An exposed β-strand poses a double chemical problem: a binder must satisfy its backbone hydrogen bonds while accommodating the charged and nonpolar side chains around it. Such a strand, lying beside a helix, formed the site for a nanobody on a FERM domain-containing protein from Entamoeba histolytica.

Target sequence: MTKVVTMRIRFPKTYPVIYKTLRVDGELTVKASIEFIAEALHMPPEDGIGLYLPSAKKWLDNGTTLATYQEDIGEEVCLIHF

Starting nanobody: EVQLVESGGGLVQPGGSLRLSCAASGRTSNIDIMGWYRQAPGKGRELVAGIQVEDGRTGYADSVKGRFTISRDNAKNTLYLQMNSLRPEDTAVYYCAFEDIIDIRGGVDYYKYWGQGTLVTVSS

Predicted starting complex, target first:
Amino acid sequence: MTKVVTMRIRFPKTYPVIYKTLRVDGELTVKASIEFIAEALHMPPEDGIGLYLPSAKKWLDNGTTLATYQEDIGEEVCLIHF
Amino acid sequence: EVQLVESGGGLVQPGGSLRLSCAASGRTSNIDIMGWYRQAPGKGRELVAGIQVEDGRTGYADSVKGRFTISRDNAKNTLYLQMNSLRPEDTAVYYCAFEDIIDIRGGVDYYKYWGQGTLVTVSS
């Protein structure tokens, strides 16, 4: 069963205060998800782009699926340093 | 599809006020962000203020904080920008924009809807 993950992402330079809501296939890895998000927002792919969880103070592992982090993602997630 | 029409622009003296309106028609059920942008002649379009549909939180550019207030009328699908203490540097064409929730499960399907703009001129 494909798991839908709803996540809220803040972009410091583009949306400094408000967030963008995304629905993502939870079976995608963090890396694959970043690539799709970058394409959707017309962001150039760059080294060092990751998903950061401010409440847990950690970067999500690129090789892990988003569904693995689903309990943490329900809050606020930032794309930092791309 | 959403159609946006701005109104309320005009000529105003420094220190004056204007209220911009953005009337939306069409399907708005998937909109998650409503915002006002502005573009001065020869410059890029910049975000002025945004409102999060889900919880009503708002965000403002530093240059307008304390002077501009974004609001909406949920029943009428209308977005407002109250502009007080206007300055010559606020002169621009103001655009409203509505943004869909991004659903990337089956590919990229992102859409941002724009109005045609309304001119605000702040000059003595």
């Amino acid at each position: 069963m494909t798991k839908v993950v709803t996540m809220r992402i803040r972009f410091p330079k583009t949306y400094p205060v408000i967030y963008k809501t995304l629905r993502v296939d939870g079976e995608l890895t963090v890396k694959a998800s970043i690539e799709f998000i970058a394409e959707a927002l017309h962001m150039p792919p760059e080294d060092g782009i990751g998903l950061y969880l401010p409440s847990a103070k950690k970067w999500l592992d690129n090789g892990t699926t988003l569904a693995t982090y689903q309990e943490d993602i329900g809050e606020e997630v930032c794309l930092i340093h791309f | 599809e959403v159609q946006l029409v701005e109104s309320g622009g005009g000529l105003v003296q420094p220190g004056g006020s204007l209220r911009l309106s953005c009337a939306a028609s069409g399907r708005t059920s998937n909109i998650d962000i409503m915002g006002w942008y502005r573009q001065a002649p020869g410059k890029g379009r910049e975000l002025v203020a945004g409102i999060q549909v889900e919880d009503g939180r708002t965000g403002y550019a530093d240059s307008v904080k304390g002077r501009f207030t974004i609001s909406r009328d949920n029943a009428k699908n209308t977005l407002y920008l109250q502009m007080n203490s206007l300055r010559p540097e606020d002169t621009a064409v103001y655009y409203c924009a509505f943004e869909d929730i991004i659903d990337i499960r089956g590919g990229v399907d992102y859409y941002k809807y724009w109005g045609q703009g309304t001119l605000v001129t702040v000059s003595s």

All structures, and all verdicts on whether a mutation helped or harmed binding, were computed rather than measured. Numbering is sequential along each chain, and residues belong to the nanobody unless assigned to the target. Each mutant was built from, and compared with, the best design so far, called the parent.

The first mutant had glutamine in place of Asp55, which hydrogen-bonded to target Tyr19 from CDR2, and alanine in place of Arg105, which lay against target Val4, Val24 and Asp25 from CDR3. Incorporating both was predicted to reduce affinity sharply. No reliable pose emerged, although shortening the arginine may have cost packing.

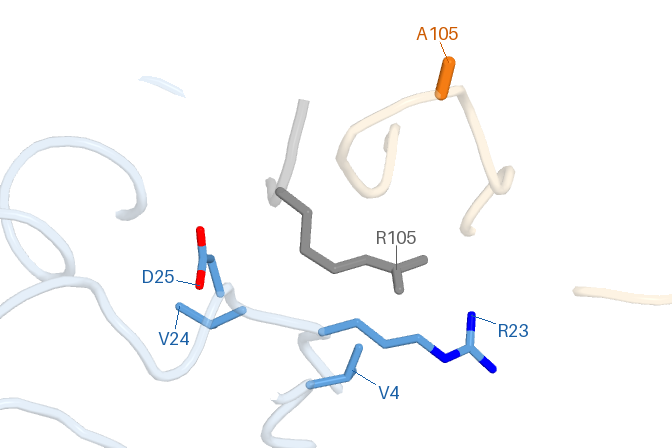
Alanine (orange) in place of Arg105 (gray), overlaid on the parent's pose near target Val4 and Asp25 (blue). Dashes in these pictures mark polar contacts in a single prediction; the description keeps to bonds found in a majority of the models.

Next came valine in place of Arg57 and alanine in place of Gly59, CDR2 positions that grazed target Val17 and Ile18, with arginine in place of Asp100, whose backbone bonded to target Lys20. Once these were present, computed affinity was far lower. The geometry was uncertain, but arginine might have repelled the lysine.

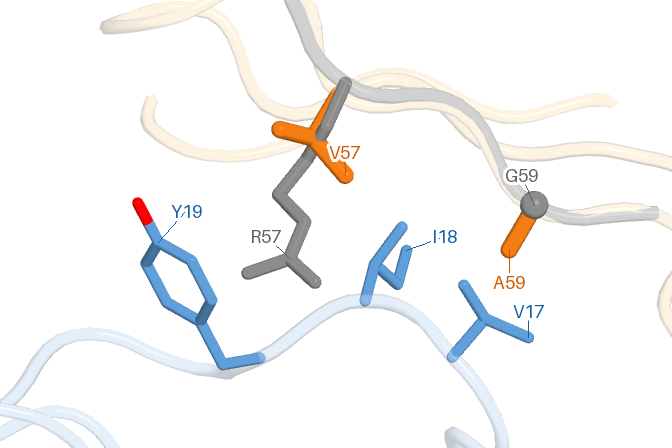
Val57 and Ala59 overlaid near target Val17, Ile18 and Tyr19.

Tyrosine in place of Glu54 and methionine in place of Glu99 removed the salt-bridge partners of target Arg8 and Lys20, respectively. Phenylalanine in place of Ile104 enlarged a CDR3 side chain resting on target Val24 and Phe36. The modelled grip loosened greatly. With no dependable structure, lost charge and crowding were both possible causes.

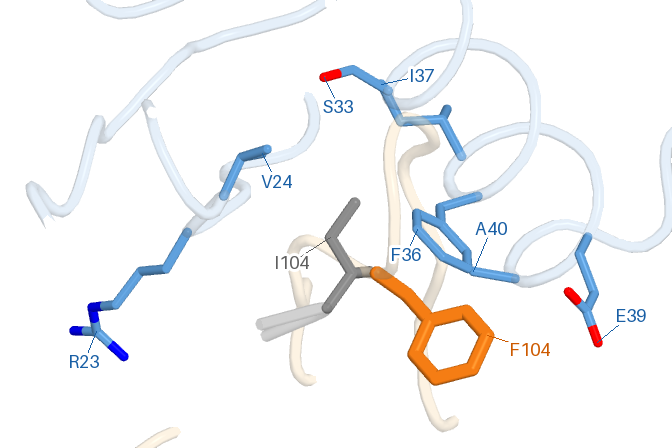
Phenylalanine in place of Ile104, overlaid near target Val24 and Phe36.

Tryptophan in place of Ile33, which touched target Ile18 and Lys20 from CDR1, accompanied serine in place of the peripheral Arg57 and phenylalanine in place of Arg105, beside target Asp25. When these were applied, binding was predicted to weaken. The complex was poorly defined; the indole may have fitted badly.

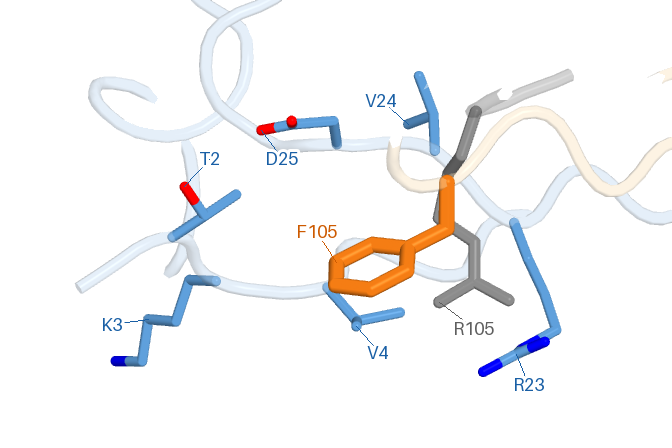
Phenylalanine in place of Arg105, near target Val4, Val24 and Asp25.

Phenylalanine in place of Arg57 and glutamine in place of Thr58 altered two residues that only brushed target Val17 and Ile18. In this mutant, the computed association was weaker than in the parent. No trustworthy pose was found, and such marginal contacts did not explain the loss.

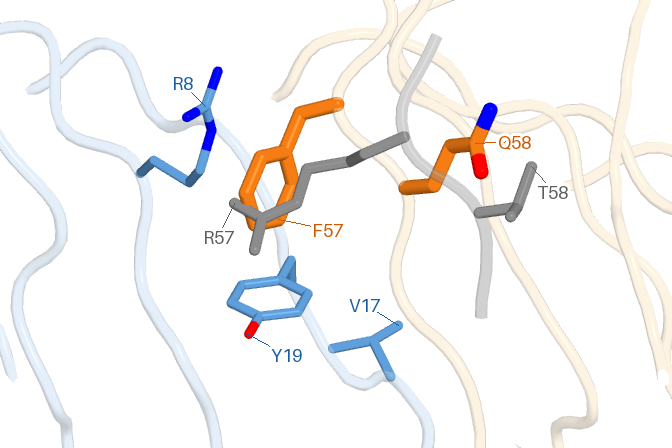
Phe57 and Gln58 near target Arg8, Val17 and Tyr19.

Within CDR3, phenylalanine in place of Asp100, the backbone partner of target Lys20, joined asparagine in place of Asp103, which leaned on target Arg23. The pair made predicted binding much worse. New contacts could not be assigned, but a bulky ring might have distorted the loop.

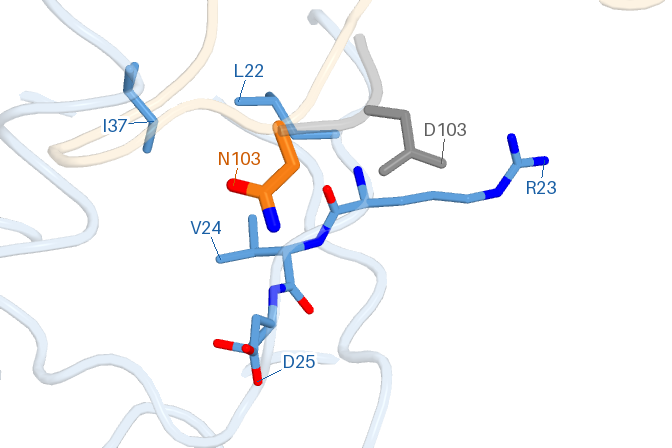
Asparagine in place of Asp103, overlaid near target Arg23.

Asparagine in place of Asp32 neutralized a CDR1 partner of target Lys20. It came with glutamate in place of Ile102, which paired with the target strand's backbone and nestled against target Lys20, Leu22 and Leu41. Incorporating them was expected to cut affinity severely. The pose was unresolved, though burying a carboxylate among leucines would probably be costly.

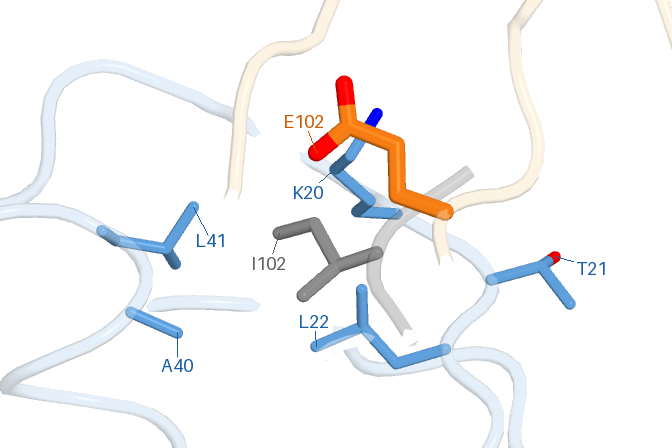
Glutamate in place of Ile102, near target Leu22 and Leu41.

Serine in place of Gln52 shortened a CDR2 residue that hydrogen-bonded to the backbone of target Tyr19, while valine in place of Ile102 trimmed the side chain facing target Leu22 and Leu41. With both present, predicted affinity was much lower. No convincing pose remained; either smaller residue may have fallen short of its partners.

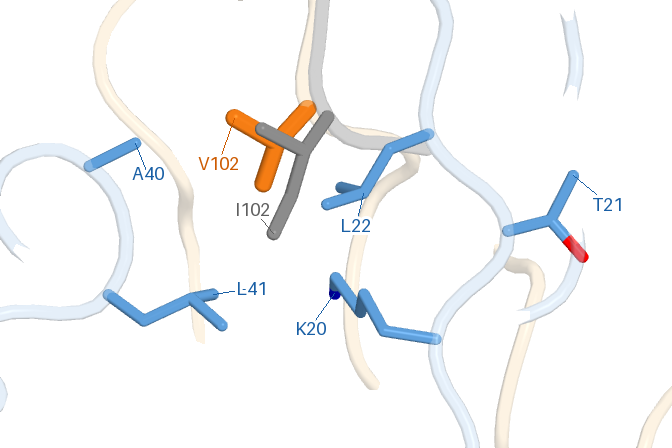
Valine in place of Ile102, near target Lys20, Leu22 and Leu41.

Another mutant combined tyrosine in place of Asp32, which engaged target Lys20 and Thr21, with valine in place of Ile104, beside target Val24 and Phe36. Its computed grip slackened markedly. Its placement was uncertain, but a lost ion pair or reduced nonpolar burial could have been responsible.

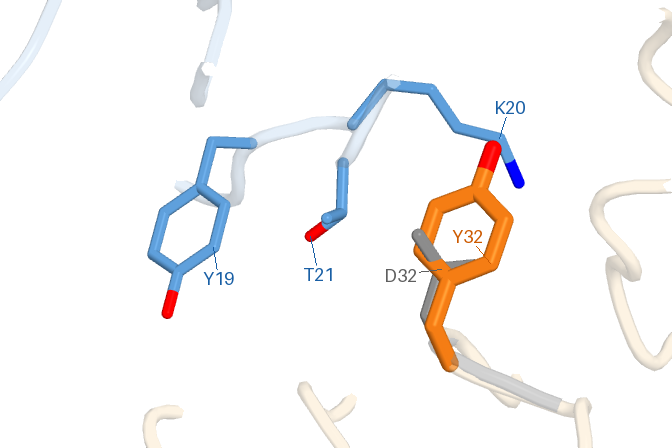
Tyrosine in place of Asp32, overlaid near target Lys20 and Thr21.

Serine in place of Glu54, the partner of target Arg8, was paired with glutamate in place of Ile104, against target Val24 and Phe36. When both were applied, modelled binding weakened greatly. No pose was secure, and a charge presumably suited that hydrophobic surface poorly.

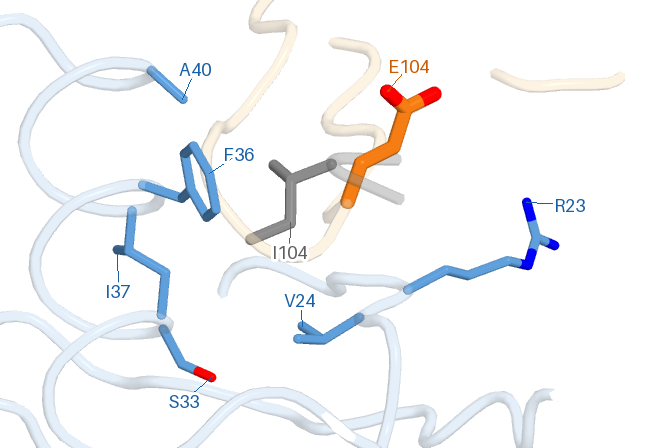
Glutamate in place of Ile104, overlaid near target Val24, Phe36 and Ile37.

Farther along CDR3 came proline in place of Gly106, which had no persistent contact, and proline in place of Val108, which touched target Ala40. In this mutant, predicted binding was stronger, and it became the parent. Neither proline held a steady contact, but the pose shifted: Ile33 reached target Val17, framework Leu47 met target Pro16, and Gln52 hydrogen-bonded to the backbone of target Ile18. Because proline restricts backbone rotation, the pair may have acted by shaping the loop.

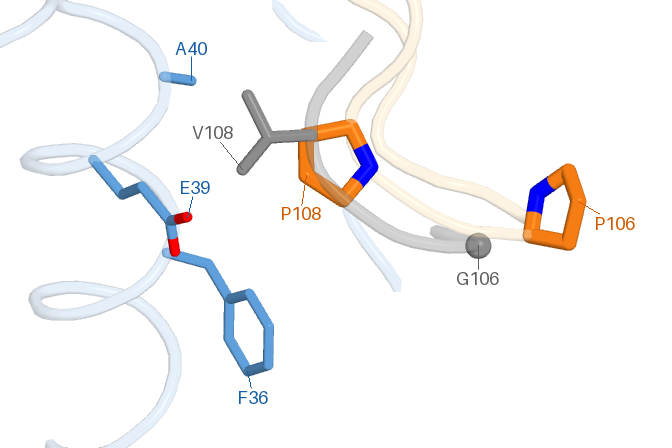
Pro106 and Pro108 with target Phe36, Glu39 and Ala40.

Alanine in place of Glu54 and isoleucine in place of Asp103 removed this parent's salt bridges to target Arg8 and Arg23, respectively, while glutamate in place of Gly107 filled a position without stable contacts. Together they improved predicted binding and were carried forward. Ala54 had no lasting partner, Ile103 skimmed target Arg23, and Glu107 sat near the like-charged target Glu39, none of which explained the gain. However, Ile104 added a backbone hydrogen bond to target Asp25 and packing against target Ile37, and Pro106 reached target Leu28, suggesting a better-seated loop.

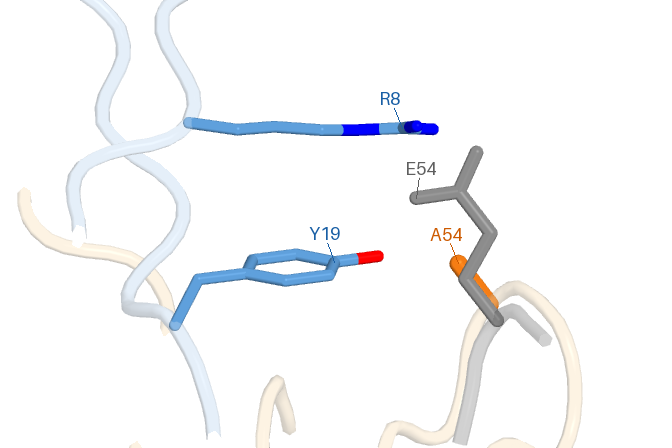
Alanine in place of Glu54, with target Arg8 and Tyr19.

The next mutant had valine in place of Ile33, against target Ile18 and Lys20; leucine in place of Gly59, at the fringe of target Val17; and methionine in place of Tyr110, against target Lys20 and Leu41. Incorporating these was predicted to reduce affinity steeply. No firm pose resulted, perhaps because packing around the lysine was disturbed.

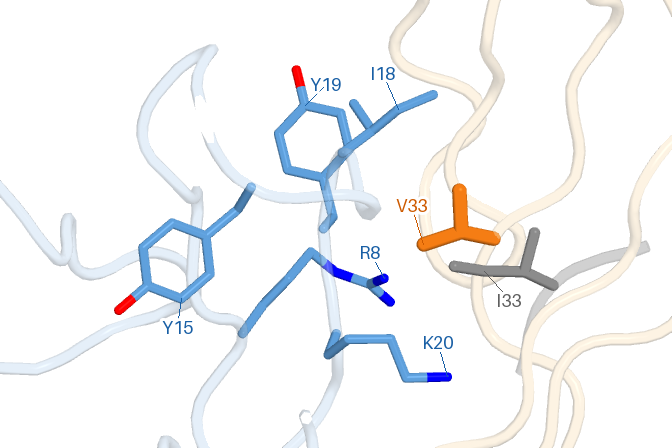
Valine in place of Ile33, near target Ile18 and Lys20.

Histidine in place of Gln52, which contacted target Tyr19, came with serine in place of Asp109, a CDR3 residue lacking a steady target partner. Once both were present, computed affinity was far lower. The nanobody could not be placed reliably, and the contacts did not reveal which mutation mattered.

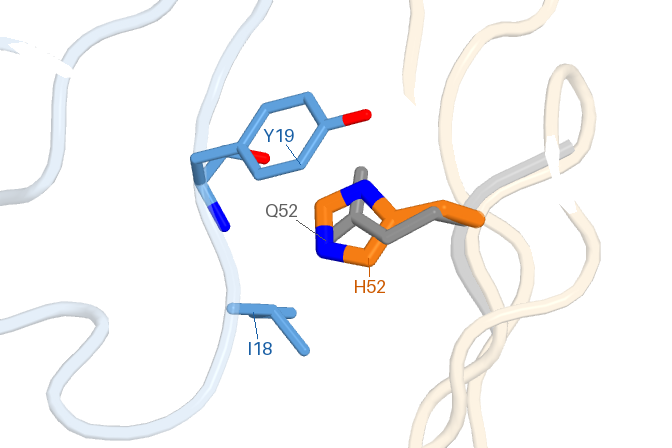
Histidine in place of Gln52, overlaid near target Ile18 and Tyr19.

Aspartate in place of Glu99 shortened an ionic partner of target Lys20, and threonine in place of Ile104 introduced a hydroxyl where isoleucine met target Val24, Phe36 and Ile37. The modelled grip loosened drastically. Without a clear structure, shorter reach and misplaced polarity remained plausible explanations.

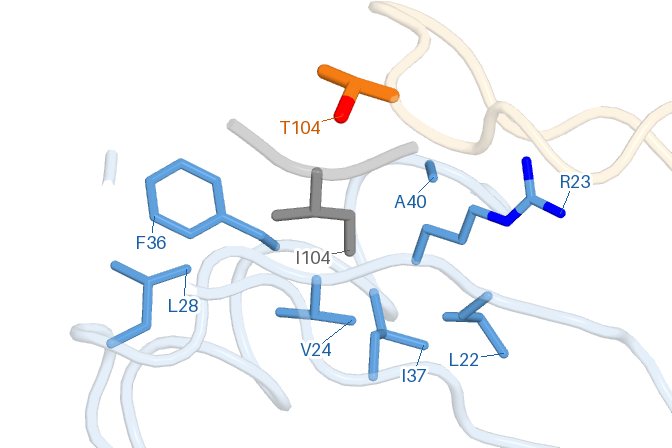
Threonine in place of Ile104, overlaid near target Val24, Phe36 and Ile37.

Leucine in place of Ile33, which rested on target Ile18 and Lys20, accompanied tyrosine in place of Arg57, which grazed target Tyr19. When these were applied, binding was predicted to weaken greatly. Leu33 only brushed target Lys20, while Tyr57 lay against target Ile18 and Glu107 no longer approached target Glu39. Since the latter two changes looked benign, isoleucine's branching may have mattered at position 33.

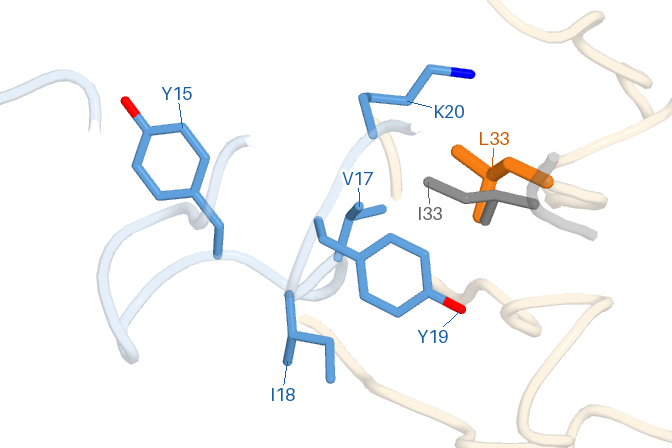
Leucine in place of Ile33, near target Ile18 and Lys20.

Threonine in place of Ile33 and serine in place of Glu99 changed a packing partner and an ionic partner of target Lys20. In this mutant, computed binding was far weaker than in the parent. The pose was indeterminate, but the lysine had probably lost both kinds of support.

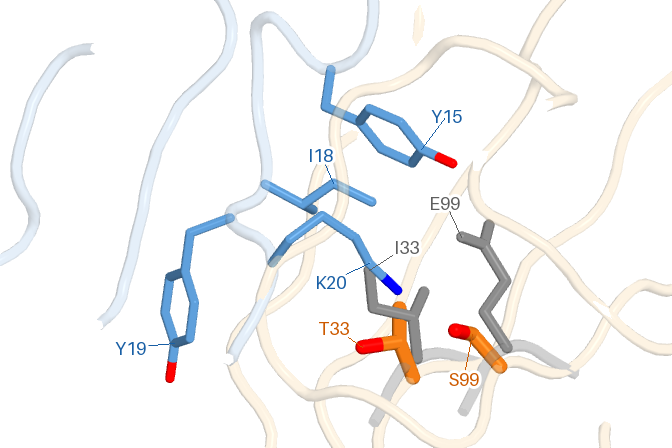
Thr33 and Ser99 overlaid near target Tyr15, Ile18 and Lys20.

Tyrosine in place of Arg57, at the edge of target Tyr19, returned with glutamine in place of Ile102, which faced target Lys20, Leu22 and Leu41. These made predicted binding much worse. No credible pose emerged; an amide would probably match the leucines poorly.

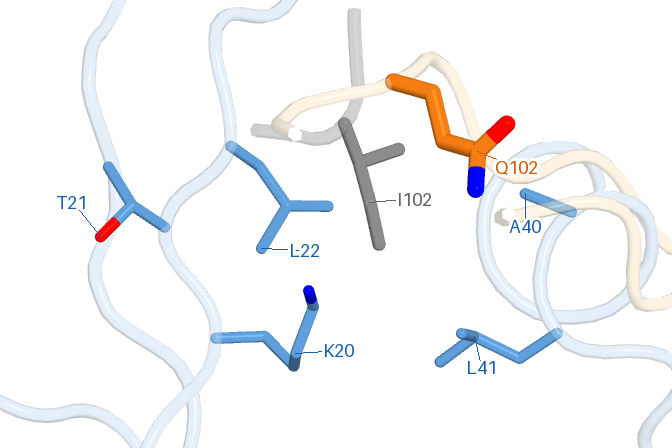
Glutamine in place of Ile102, overlaid near target Leu22 and Leu41.

Histidine in place of Gln52, beside target Tyr19, was then combined with glycine in place of Asp100, whose backbone bonded to target Lys20. Incorporating both was predicted to boost affinity, and they were kept. His52 lay across target Val17, Ile18 and Tyr19, hydrogen-bonding to the backbone of that isoleucine, while Gly100 had no persistent contact. Asp55 gained a salt bridge to target Arg8, and Arg57 settled on target Tyr19, although it neared the like-charged target Arg8 and Asp32 lost its salt bridge. Histidine had fared differently alongside Ser109, so the accompanying mutation evidently mattered; glycine may have relaxed the loop.

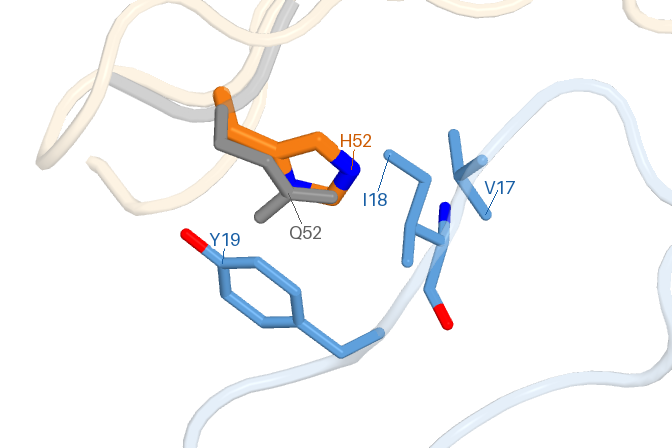
Histidine in place of Gln52, near target Val17, Ile18 and Tyr19.

This mutant was the best overall, carrying His52, Ala54, Gly100, Ile103, Pro106, Glu107 and Pro108. Its predicted binding was far better than that of the starting nanobody, and its interface was modelled with moderate confidence.

Final sequence: EVQLVESGGGLVQPGGSLRLSCAASGRTSNIDIMGWYRQAPGKGRELVAGIHVADGRTGYADSVKGRFTISRDNAKNTLYLQMNSLRPEDTAVYYCAFEGIIIIRPEPDYYKYWGQGTLVTVSS

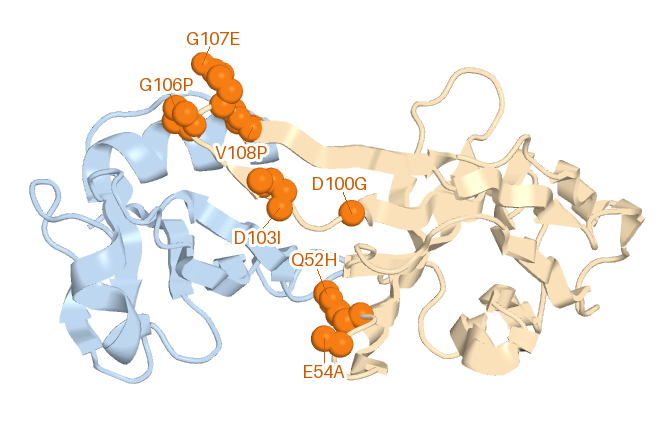
The final complex, with the target pale blue, the nanobody pale orange and its mutated side chains as orange spheres.

The predictions favored a CDR3 that paired its backbone with target Thr21, Arg23 and Asp25, presenting Ile102 to target Leu22 and Ile104 to target Val24, Phe36 and Ile37. They also favored prolines at 106 and 108, which ultimately lay against target Phe36. Elsewhere, the preferred design flanked target Lys20 with nonpolar Ile33 and acidic Glu99, laid the His52 ring across target residues 17 to 19, and offered acidic Asp55 to target Arg8. The salt bridges of Glu54 and Asp103 appeared dispensable.

The predictions argued against smaller or polar residues at 102 and 104, an aromatic ring at 104, and the replacements tried for Ile33 and Glu99. Because every mutant carried several mutations, these preferences remained inferences from combinations.